# Side-chain replacements in a minibinder against a STAS/SEC14 domain protein

This site asks a binder to cover an oily, mostly helical surface while also accommodating the positive charges around it. Leucine, valine and methionine side chains lie close to arginines and a lysine, whose tips need water or a polar partner. The target is a STAS/SEC14 domain-containing protein from unclassified Deltaproteobacteria, and the sequence may be one domain of it. All structures and binding effects here are computed, and only experiments could confirm them.

Target sequence: MSEIVIDHSCKPIIFAKFTGPPEDQGILKYLDASDVDIARGEPYVLILEAMKLDTLSTTQRKLFASWIETNRLEIQRLCAGQAYVVPSVLQRMVIRSIFMLQPMPVAYKVFSTPKEAWEWCLERLEENNVTFEERIRTCPISA

Starting minibinder, 81 residues: FLELYPDGDLDNPEDRKRFIEYAEKAVEFLIEALEDDDTDDDYDEEEAYDFAYRLLKQDGIIKDEPHFELFKKIFEKVINR

Computed backbone of the complex, before any changes:
Amino acid sequence: MSEIVIDHSCKPIIFAKFTGPPEDQGILKYLDASDVDIARGEPYVLILEAMKLDTLSTTQRKLFASWIETNRLEIQRLCAGQAYVVPSVLQRMVIRSIFMLQPMPVAYKVFSTPKEAWEWCLERLEENNVTFEERIRTCPISA
Amino acid sequence: FLELYPDGDLDNPEDRKRFIEYAEKAVEFLIEALEDDDTDDDYDEEEAYDFAYRLLKQDGIIKDEPHFELFKKIFEKVINR
């Protein structure tokens, strides 16, 4: 069964990981956790890793799109960037198919490794003048 | 705005035109992801075709064989632009 694991130990970087192919319950759990992150009212960047992603159903894509629509202003205010870690360039089409329904209001980028995503997220924080502890400059995820 | 999916009879010229316009926009938007950043893009066109087809079929845009045949021509047109 796919699980969603969310790690807040390196804020303002939030690292979320689907351990298997994303499934409805894991997606809802991720969106619930995202509601909490938005409600916290603090600047952040997100890394969402889904290395087992193939595609998403129409219903699943609508769940993500509806969440973006509902939270658009807060995302614009708080989120400095969203990084997606997926197995291949073809999964970029899946991500864009969500944004066909509801555009992502902030910068996003797709990567094949969490380490690349981590570096990009640090750049996003610096460009947006978000302070962070020096210790997070070292990606905690093994190379 | 891609929220509304075309519906209609492909024997009707206006319905056919709306489908073609909608499908071209959808394919262009999806393919744009593969052209972004460019040079480390190493993808199989048949796999990209299959992904786009699966997404549009799931969304009810490609409903039957006539829609599928027209989609194939549209995809080829967009990828070869």

Initially, the binder's first helix lies against target Met93, Arg96 and Met100, while its second runs from target Leu90 to Thr58 and Arg61. Each mutant is made from, and compared with, the best design so far. Target residues are labelled as such, and all others belong to the binder.

## Phe1Lys and Ala48Val

The mutant carrying Phe1Lys and Ala48Val comes out far ahead in the prediction. Phe1, in the N-terminal loop, has no lasting contact, whereas lysine forms a salt bridge with target Glu69 and rests against target Pro103. In the second helix, Ala48 grazes target Leu90 and Met93, and valine grazes only the methionine.

The binder also shifts: Leu4 reaches target Leu101 and Asp37 pairs with target Arg92, while Phe29 and Leu30 give up some contacts. The new charge pairs plausibly help, but neither replacement is tested alone. Both are carried forward.

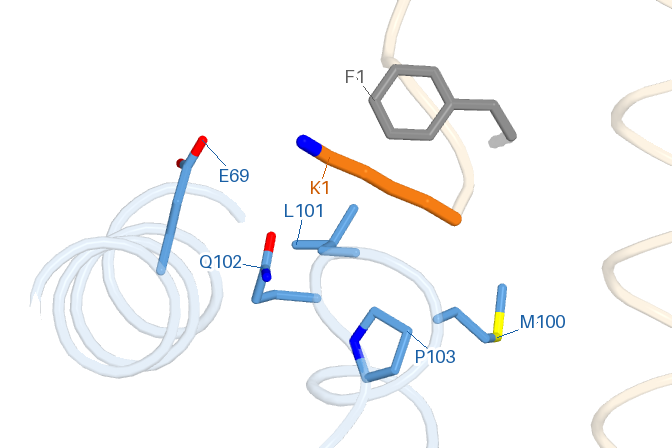
Phe1Lys near target Glu69 and Met100 through Pro103, with the old side chain gray, the new one orange and target residues blue. Each close-up shows one of several predicted models, with close polar atoms joined by dashes; the text follows the consensus of the predictions, so the two can differ.

## Tyr49Ala

Tyr49Ala leaves predicted binding about level. Neither residue at this second-helix position holds a contact with the target, so the ring seems to contribute little to the interface. Tyr49 stays.

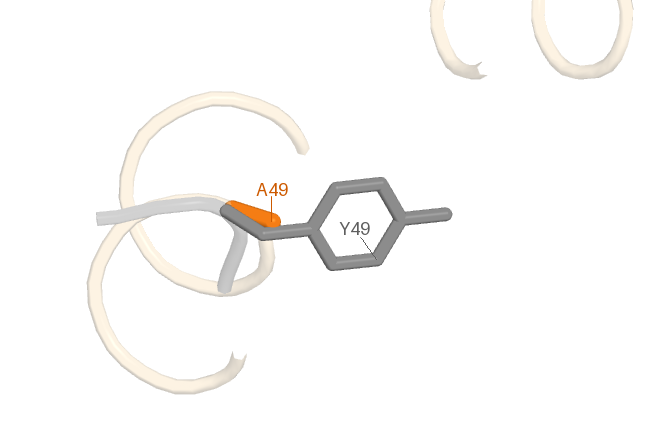
Tyr49Ala, with no target residue close enough to draw.

## Leu4Ala and Gln58Gly

Together, Leu4Ala and Gln58Gly have a large negative predicted effect. Leu4 lies against target Lys62 and Leu101, and alanine reaches neither. Gln58, in the second helix, touches target Ser57 and hydrogen-bonds to target Arg61 and the backbone of target Leu56. Glycine retains only the bond from its own backbone to target Thr58. Lost nonpolar cover, lost hydrogen bonds or both could explain the drop, and the pair is discarded.

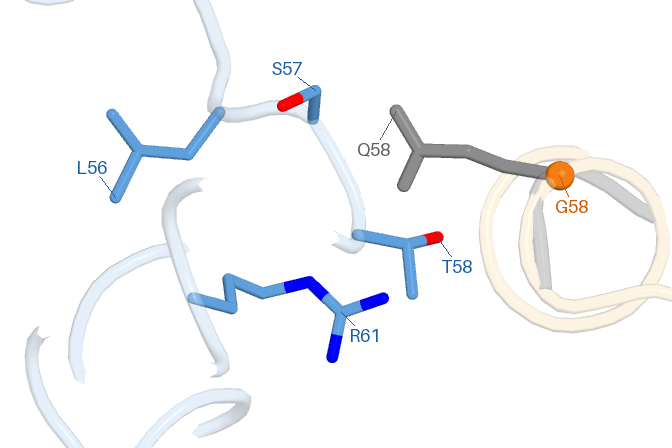
Gln58Gly beside target Leu56, Ser57, Thr58 and Arg61.

## Thr39Asp

With Thr39Asp, the design is predicted to bind worse. Thr39, in the loop between the first two helices, brushes target Arg92 and Val110. Aspartate makes no persistent contact despite the nearby arginine, and Leu30 loses touch with target Met100. These small changes do not clearly explain the result. Threonine is retained.

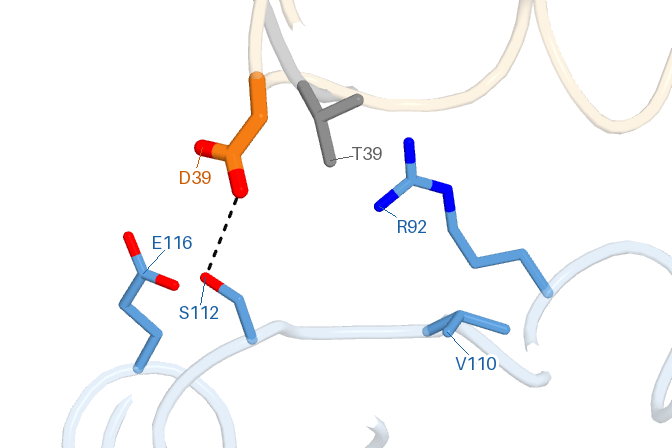
Thr39Asp near target Arg92, Val110, Ser112 and Glu116.

## Ala52Ile

The predicted effect of Ala52Ile is positive, and this mutant becomes the best design so far. Neither side chain at this second-helix position engages the target consistently. Elsewhere, Phe29 regains a backbone hydrogen bond to target Arg96, and Leu30 returns to target Arg96 and Ser97 while leaving target Met93. Phe51 loses target Leu90, and Asp37 loses a salt bridge to target Arg96. The bulkier isoleucine may act indirectly, by adjusting how the binder's helices sit together.

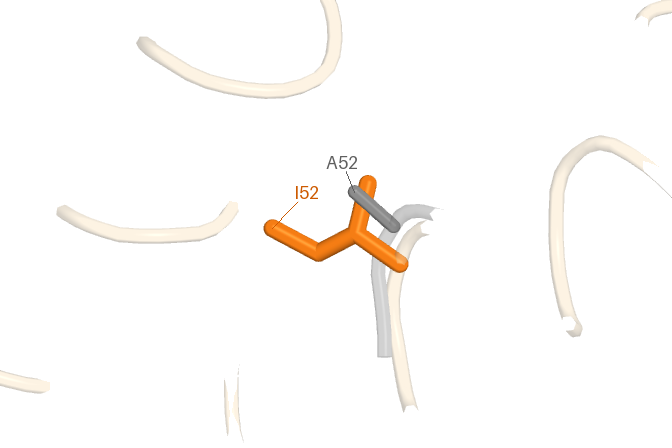
Ala52Ile, with no target residue within drawing range.

## Leu4Ile and Glu47Pro

Combining Leu4Ile with Glu47Pro gives a mutant that is predicted to bind better. Isoleucine keeps the contact with target Leu101. In the second helix, Glu47 only skims target Leu90, whereas proline settles against it, and Gln58 gains packing with target Thr58. A nonpolar ring probably suits a leucine neighbor better than a carboxylate does, although the two effects cannot be separated. Both replacements are kept.

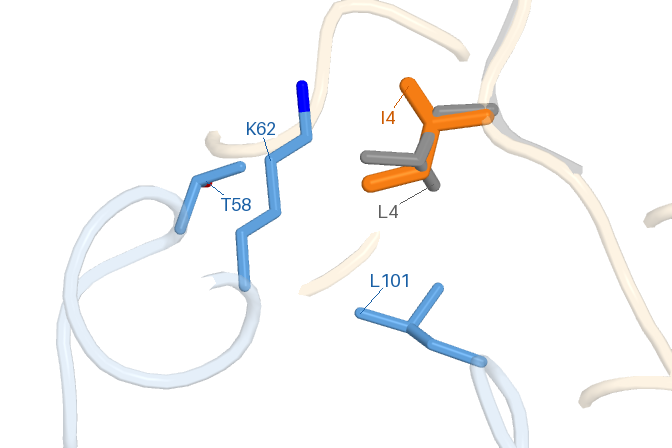
Leu4Ile near target Thr58, Lys62 and Leu101.

## Phe29His and Phe51His

Phe29His with Phe51His falls far behind in the prediction. Phe29, in the first helix, covers target Arg96, Phe99 and Met100, while Phe51 covers target Met93 and Val94. The mutant cannot be placed reliably on the target, so its contacts are unknown. Histidine is aromatic but smaller and more polar, probably a poor match for these greasy patches. Both phenylalanines stay.

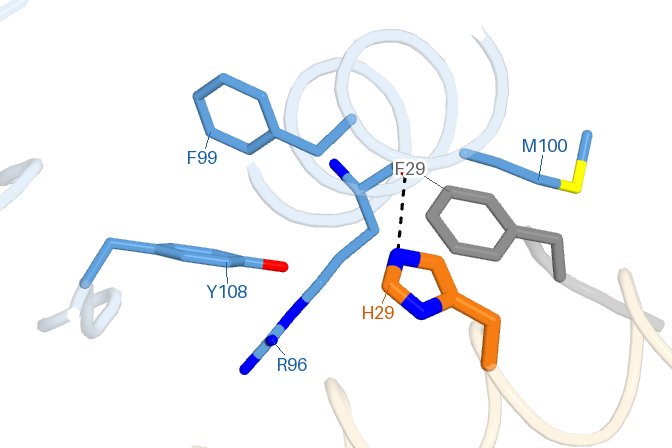
Phe29His near target Arg96, Phe99, Met100 and Tyr108.

## Gln58Lys and Asp59Gln

The pair Gln58Lys and Asp59Gln is predicted to bind far worse. Beforehand, Gln58 makes its hydrogen bonds, and neighboring Asp59 hydrogen-bonds to target Thr58 and forms a salt bridge with target Arg61. No trustworthy binding arrangement emerges for the mutant. Removing an acid and adding a base beside an arginine is a likely cause, and neither replacement is adopted.

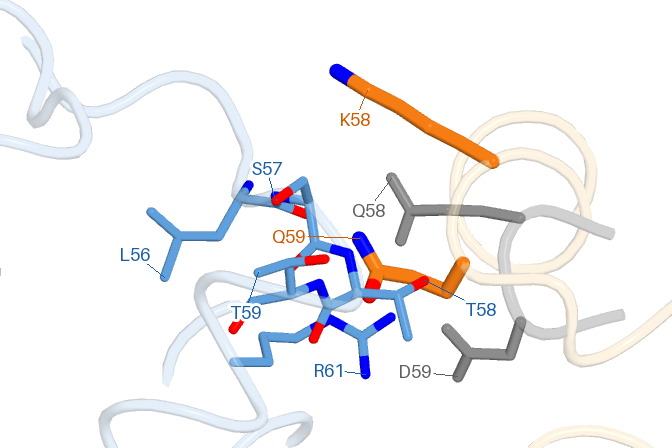
Gln58Lys and Asp59Gln laid onto the earlier design's pose, beside target Leu56, Ser57, Thr58, Thr59 and Arg61.

## Leu2Phe and Phe29Ile

For Leu2Phe with Phe29Ile, the predicted effect is strongly negative. Leu2, in the N-terminal loop, lies against target Met100 and shares a backbone-to-backbone hydrogen bond with it. Phenylalanine keeps the packing without the bond. Ile29 also touches that methionine but loses target Arg96 and Phe99. Both positions remain hydrophobic, which suggests that shape matters too. The mutant is set aside.

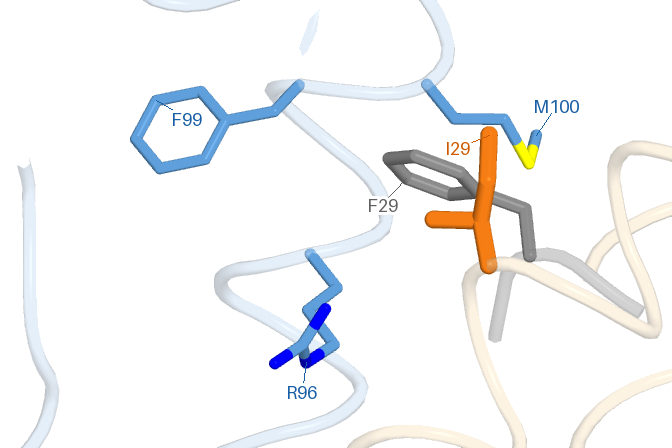
Phe29Ile beside target Arg96, Phe99 and Met100.

## Leu2Arg and Phe29Glu

Leu2Arg plus Phe29Glu comes out far behind in the prediction. Arg2 loses hold of target Met100. Glu29 still touches that residue and forms a salt bridge with target Arg96, but leaves target Phe99. The binder shifts, separating Ile4 from target Leu101 and breaking the bond from Gln58 to target Arg61. The added charge pair apparently cannot make up for these losses, and neither change is kept.

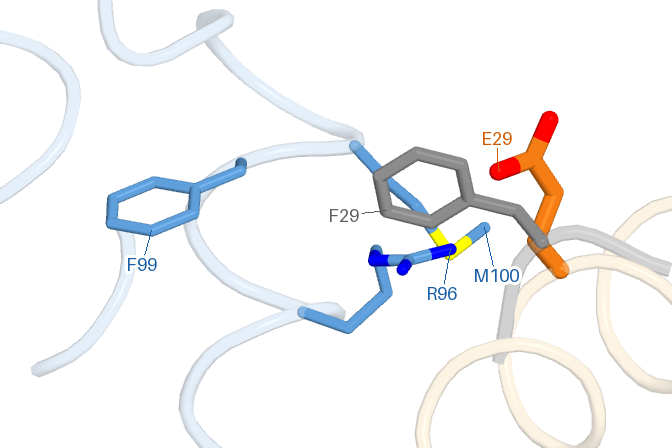
Phe29Glu beside target Arg96, Phe99 and Met100.

## Lys1Glu and Leu2Arg

Making Lys1Glu and Leu2Arg together yields a design predicted to bind worse. Lys1 rests on target Pro103 and Leu2 on target Met100, while neither new residue maintains a contact. Ala26 picks up target Met100, but Gln58 loses its bond to target Arg61. The N-terminus appears to come loose, so Lys1 and Leu2 remain.

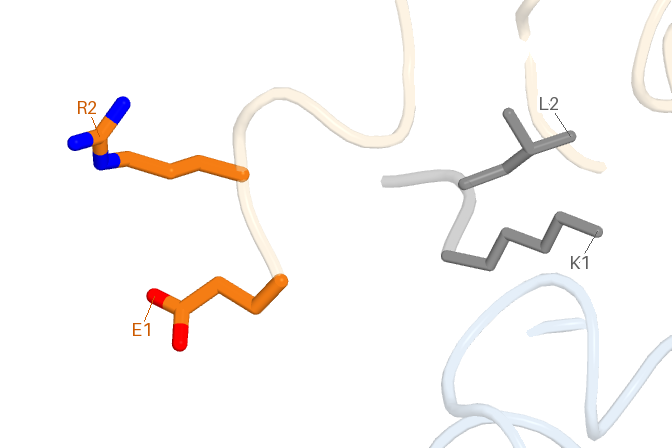
Lys1Glu and Leu2Arg, with the old binder laid onto the new pose and no target residue near enough to draw.

## Ile4Met

Ile4Met alone comes out behind in the prediction. Methionine fails to hold isoleucine's contact with target Leu101, and Gln58 loses its packing with target Thr58 and its bond to target Arg61. Since leucine also reaches this spot and alanine does not, a sufficiently large, branched side chain may fit best. Isoleucine stays.

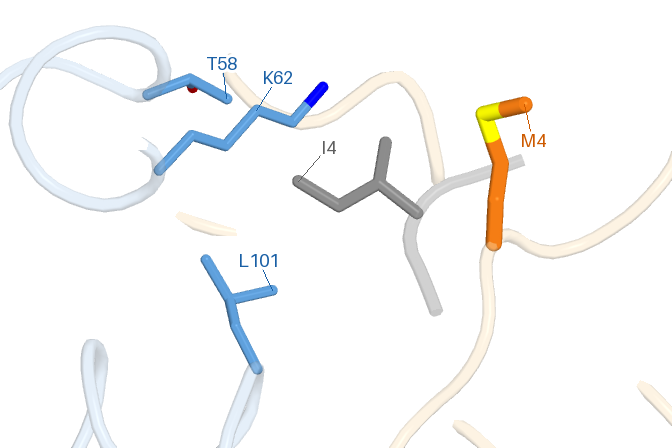
Ile4Met near target Thr58, Lys62 and Leu101.

## Leu2Tyr and Asp59Ser

The mutant with Leu2Tyr and Asp59Ser is predicted to bind much worse, and its position on the target is too uncertain to read contacts. Tyrosine puts a larger, more polar group where leucine meets target Met100, and serine lacks the charge that pairs with target Arg61. Either could be responsible, and both are dropped.

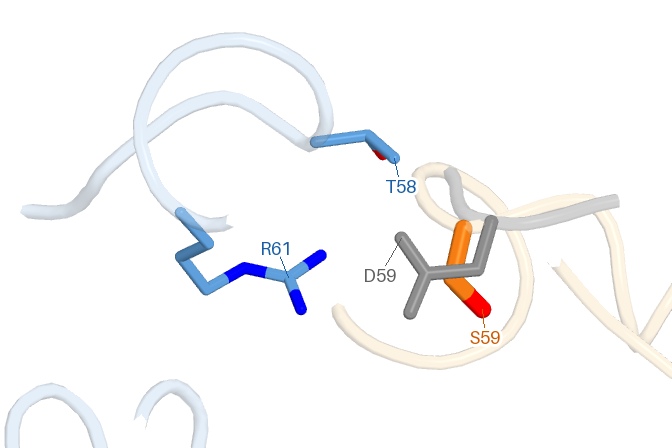
Asp59Ser laid onto the earlier design's pose, beside target Thr58 and Arg61.

## Leu2Glu and Glu32Asp

A large negative effect is predicted for Leu2Glu with Glu32Asp. In the first helix, the shorter Asp32 preserves the salt bridge to target Arg96. Glu2, however, loses target Met100. Although Ala26 and Leu55 now touch that methionine, Ile4 leaves target Leu101 and Gln58 loses its bond to target Arg61. The contacts point toward position 2 without isolating it. The pair is not retained.

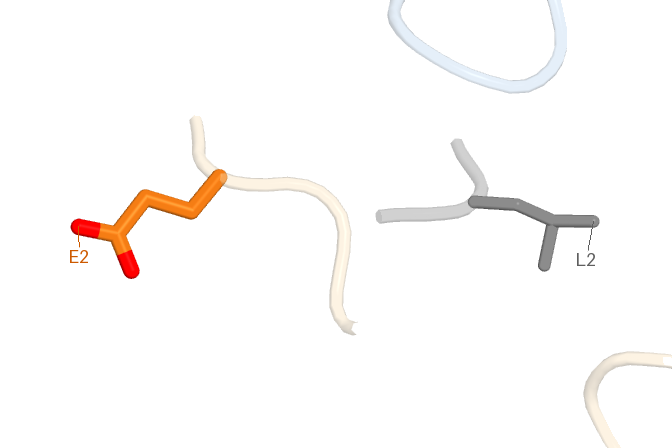
Leu2Glu, with the old binder laid onto the new pose and no target residue close enough to show.

## Glu32Tyr and Ala33Gly

Glu32Tyr together with Ala33Gly comes out behind in the prediction. Tyrosine trades the salt bridge with target Arg96 for a glancing touch. Ala33 nestles among target Arg92, Met93 and Arg96, whereas glycine only brushes the last. Gln58 also loses contacts. The missing charge and methyl group may both matter, and glycine tends to loosen helices. Neither is carried forward.

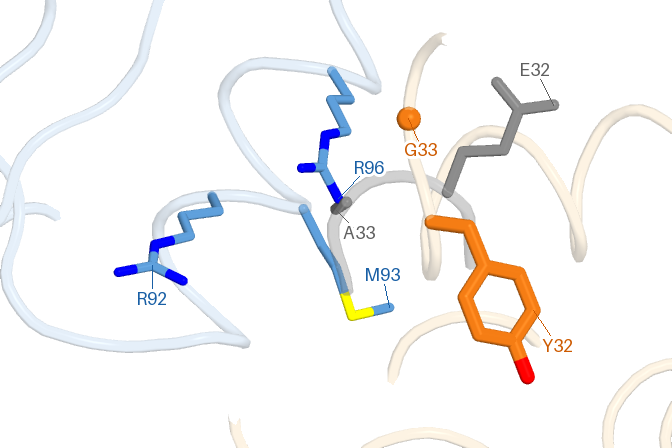
Glu32Tyr and Ala33Gly beside target Arg92, Met93 and Arg96.

## Ile4Val and Phe51Ile

With Ile4Val and Phe51Ile, the design is predicted to bind far worse. Valine, one carbon shorter, loses target Leu101. Ile51 keeps target Met93 but exchanges target Val94 for Leu90 as the binder shifts. Smaller side chains seem to fill these patches less well, and the mutant is discarded.

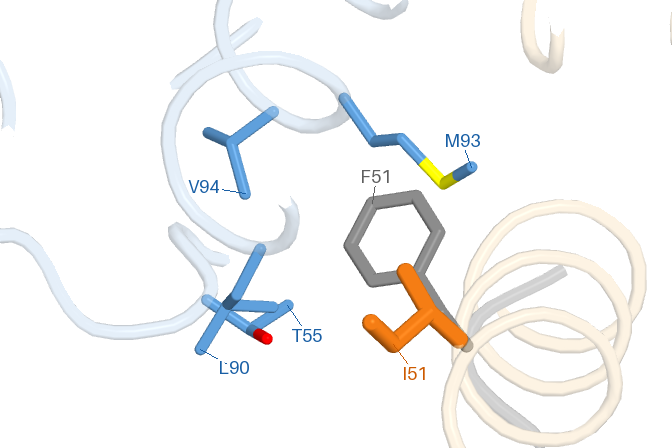
Phe51Ile near target Thr55, Leu90, Met93 and Val94.

## What this target wants from a binder

The best design overall carries Phe1Lys, Leu4Ile, Glu47Pro, Ala48Val and Ala52Ile. It is predicted to bind far better than the start, with a confidently modelled interface.

Final sequence: KLEIYPDGDLDNPEDRKRFIEYAEKAVEFLIEALEDDDTDDDYDEEPVYDFIYRLLKQDGIIKDEPHFELFKKIFEKVINR

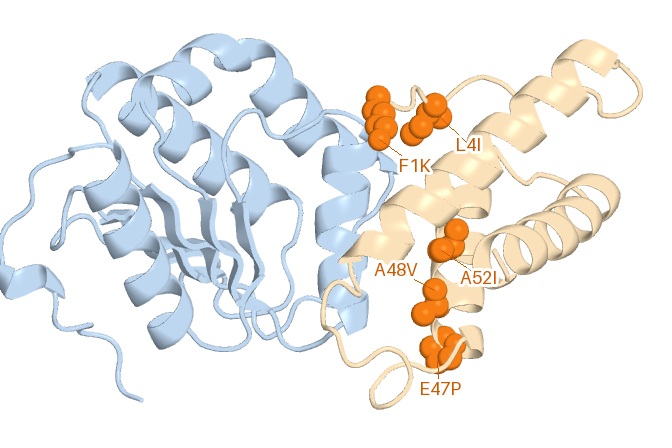
The final complex, with the target pale blue, the binder pale orange and side chains that differ from the start as orange spheres.

The predictions favor closely fitted nonpolar cover. Leu2, Phe29 and Leu30 gather around target Met100, and isoleucine or leucine at position 4 reaches target Leu101. Ala33, Pro47, Val48 and Phe51 cover the patch formed by target Leu90, Met93 and Val94. Isoleucine at position 52 appears to help indirectly, while position 49 tolerates alanine.

Around that cover, they favor an acid at position 32 for target Arg96, and the hydrogen-bonding Gln58 and acidic Asp59 for target Thr58 and Arg61. Lys1 rests against target Pro103, though its early salt bridge is absent from the final model.

The predictions argue against charged or aromatic residues at position 2, smaller side chains at position 4, replacing Phe29 or Phe51, and removing the partners of the target's arginines. These warnings come from paired replacements, so individual blame is uncertain. Only Ile4Met and Thr39Asp are shown to be unfavorable in the prediction on their own.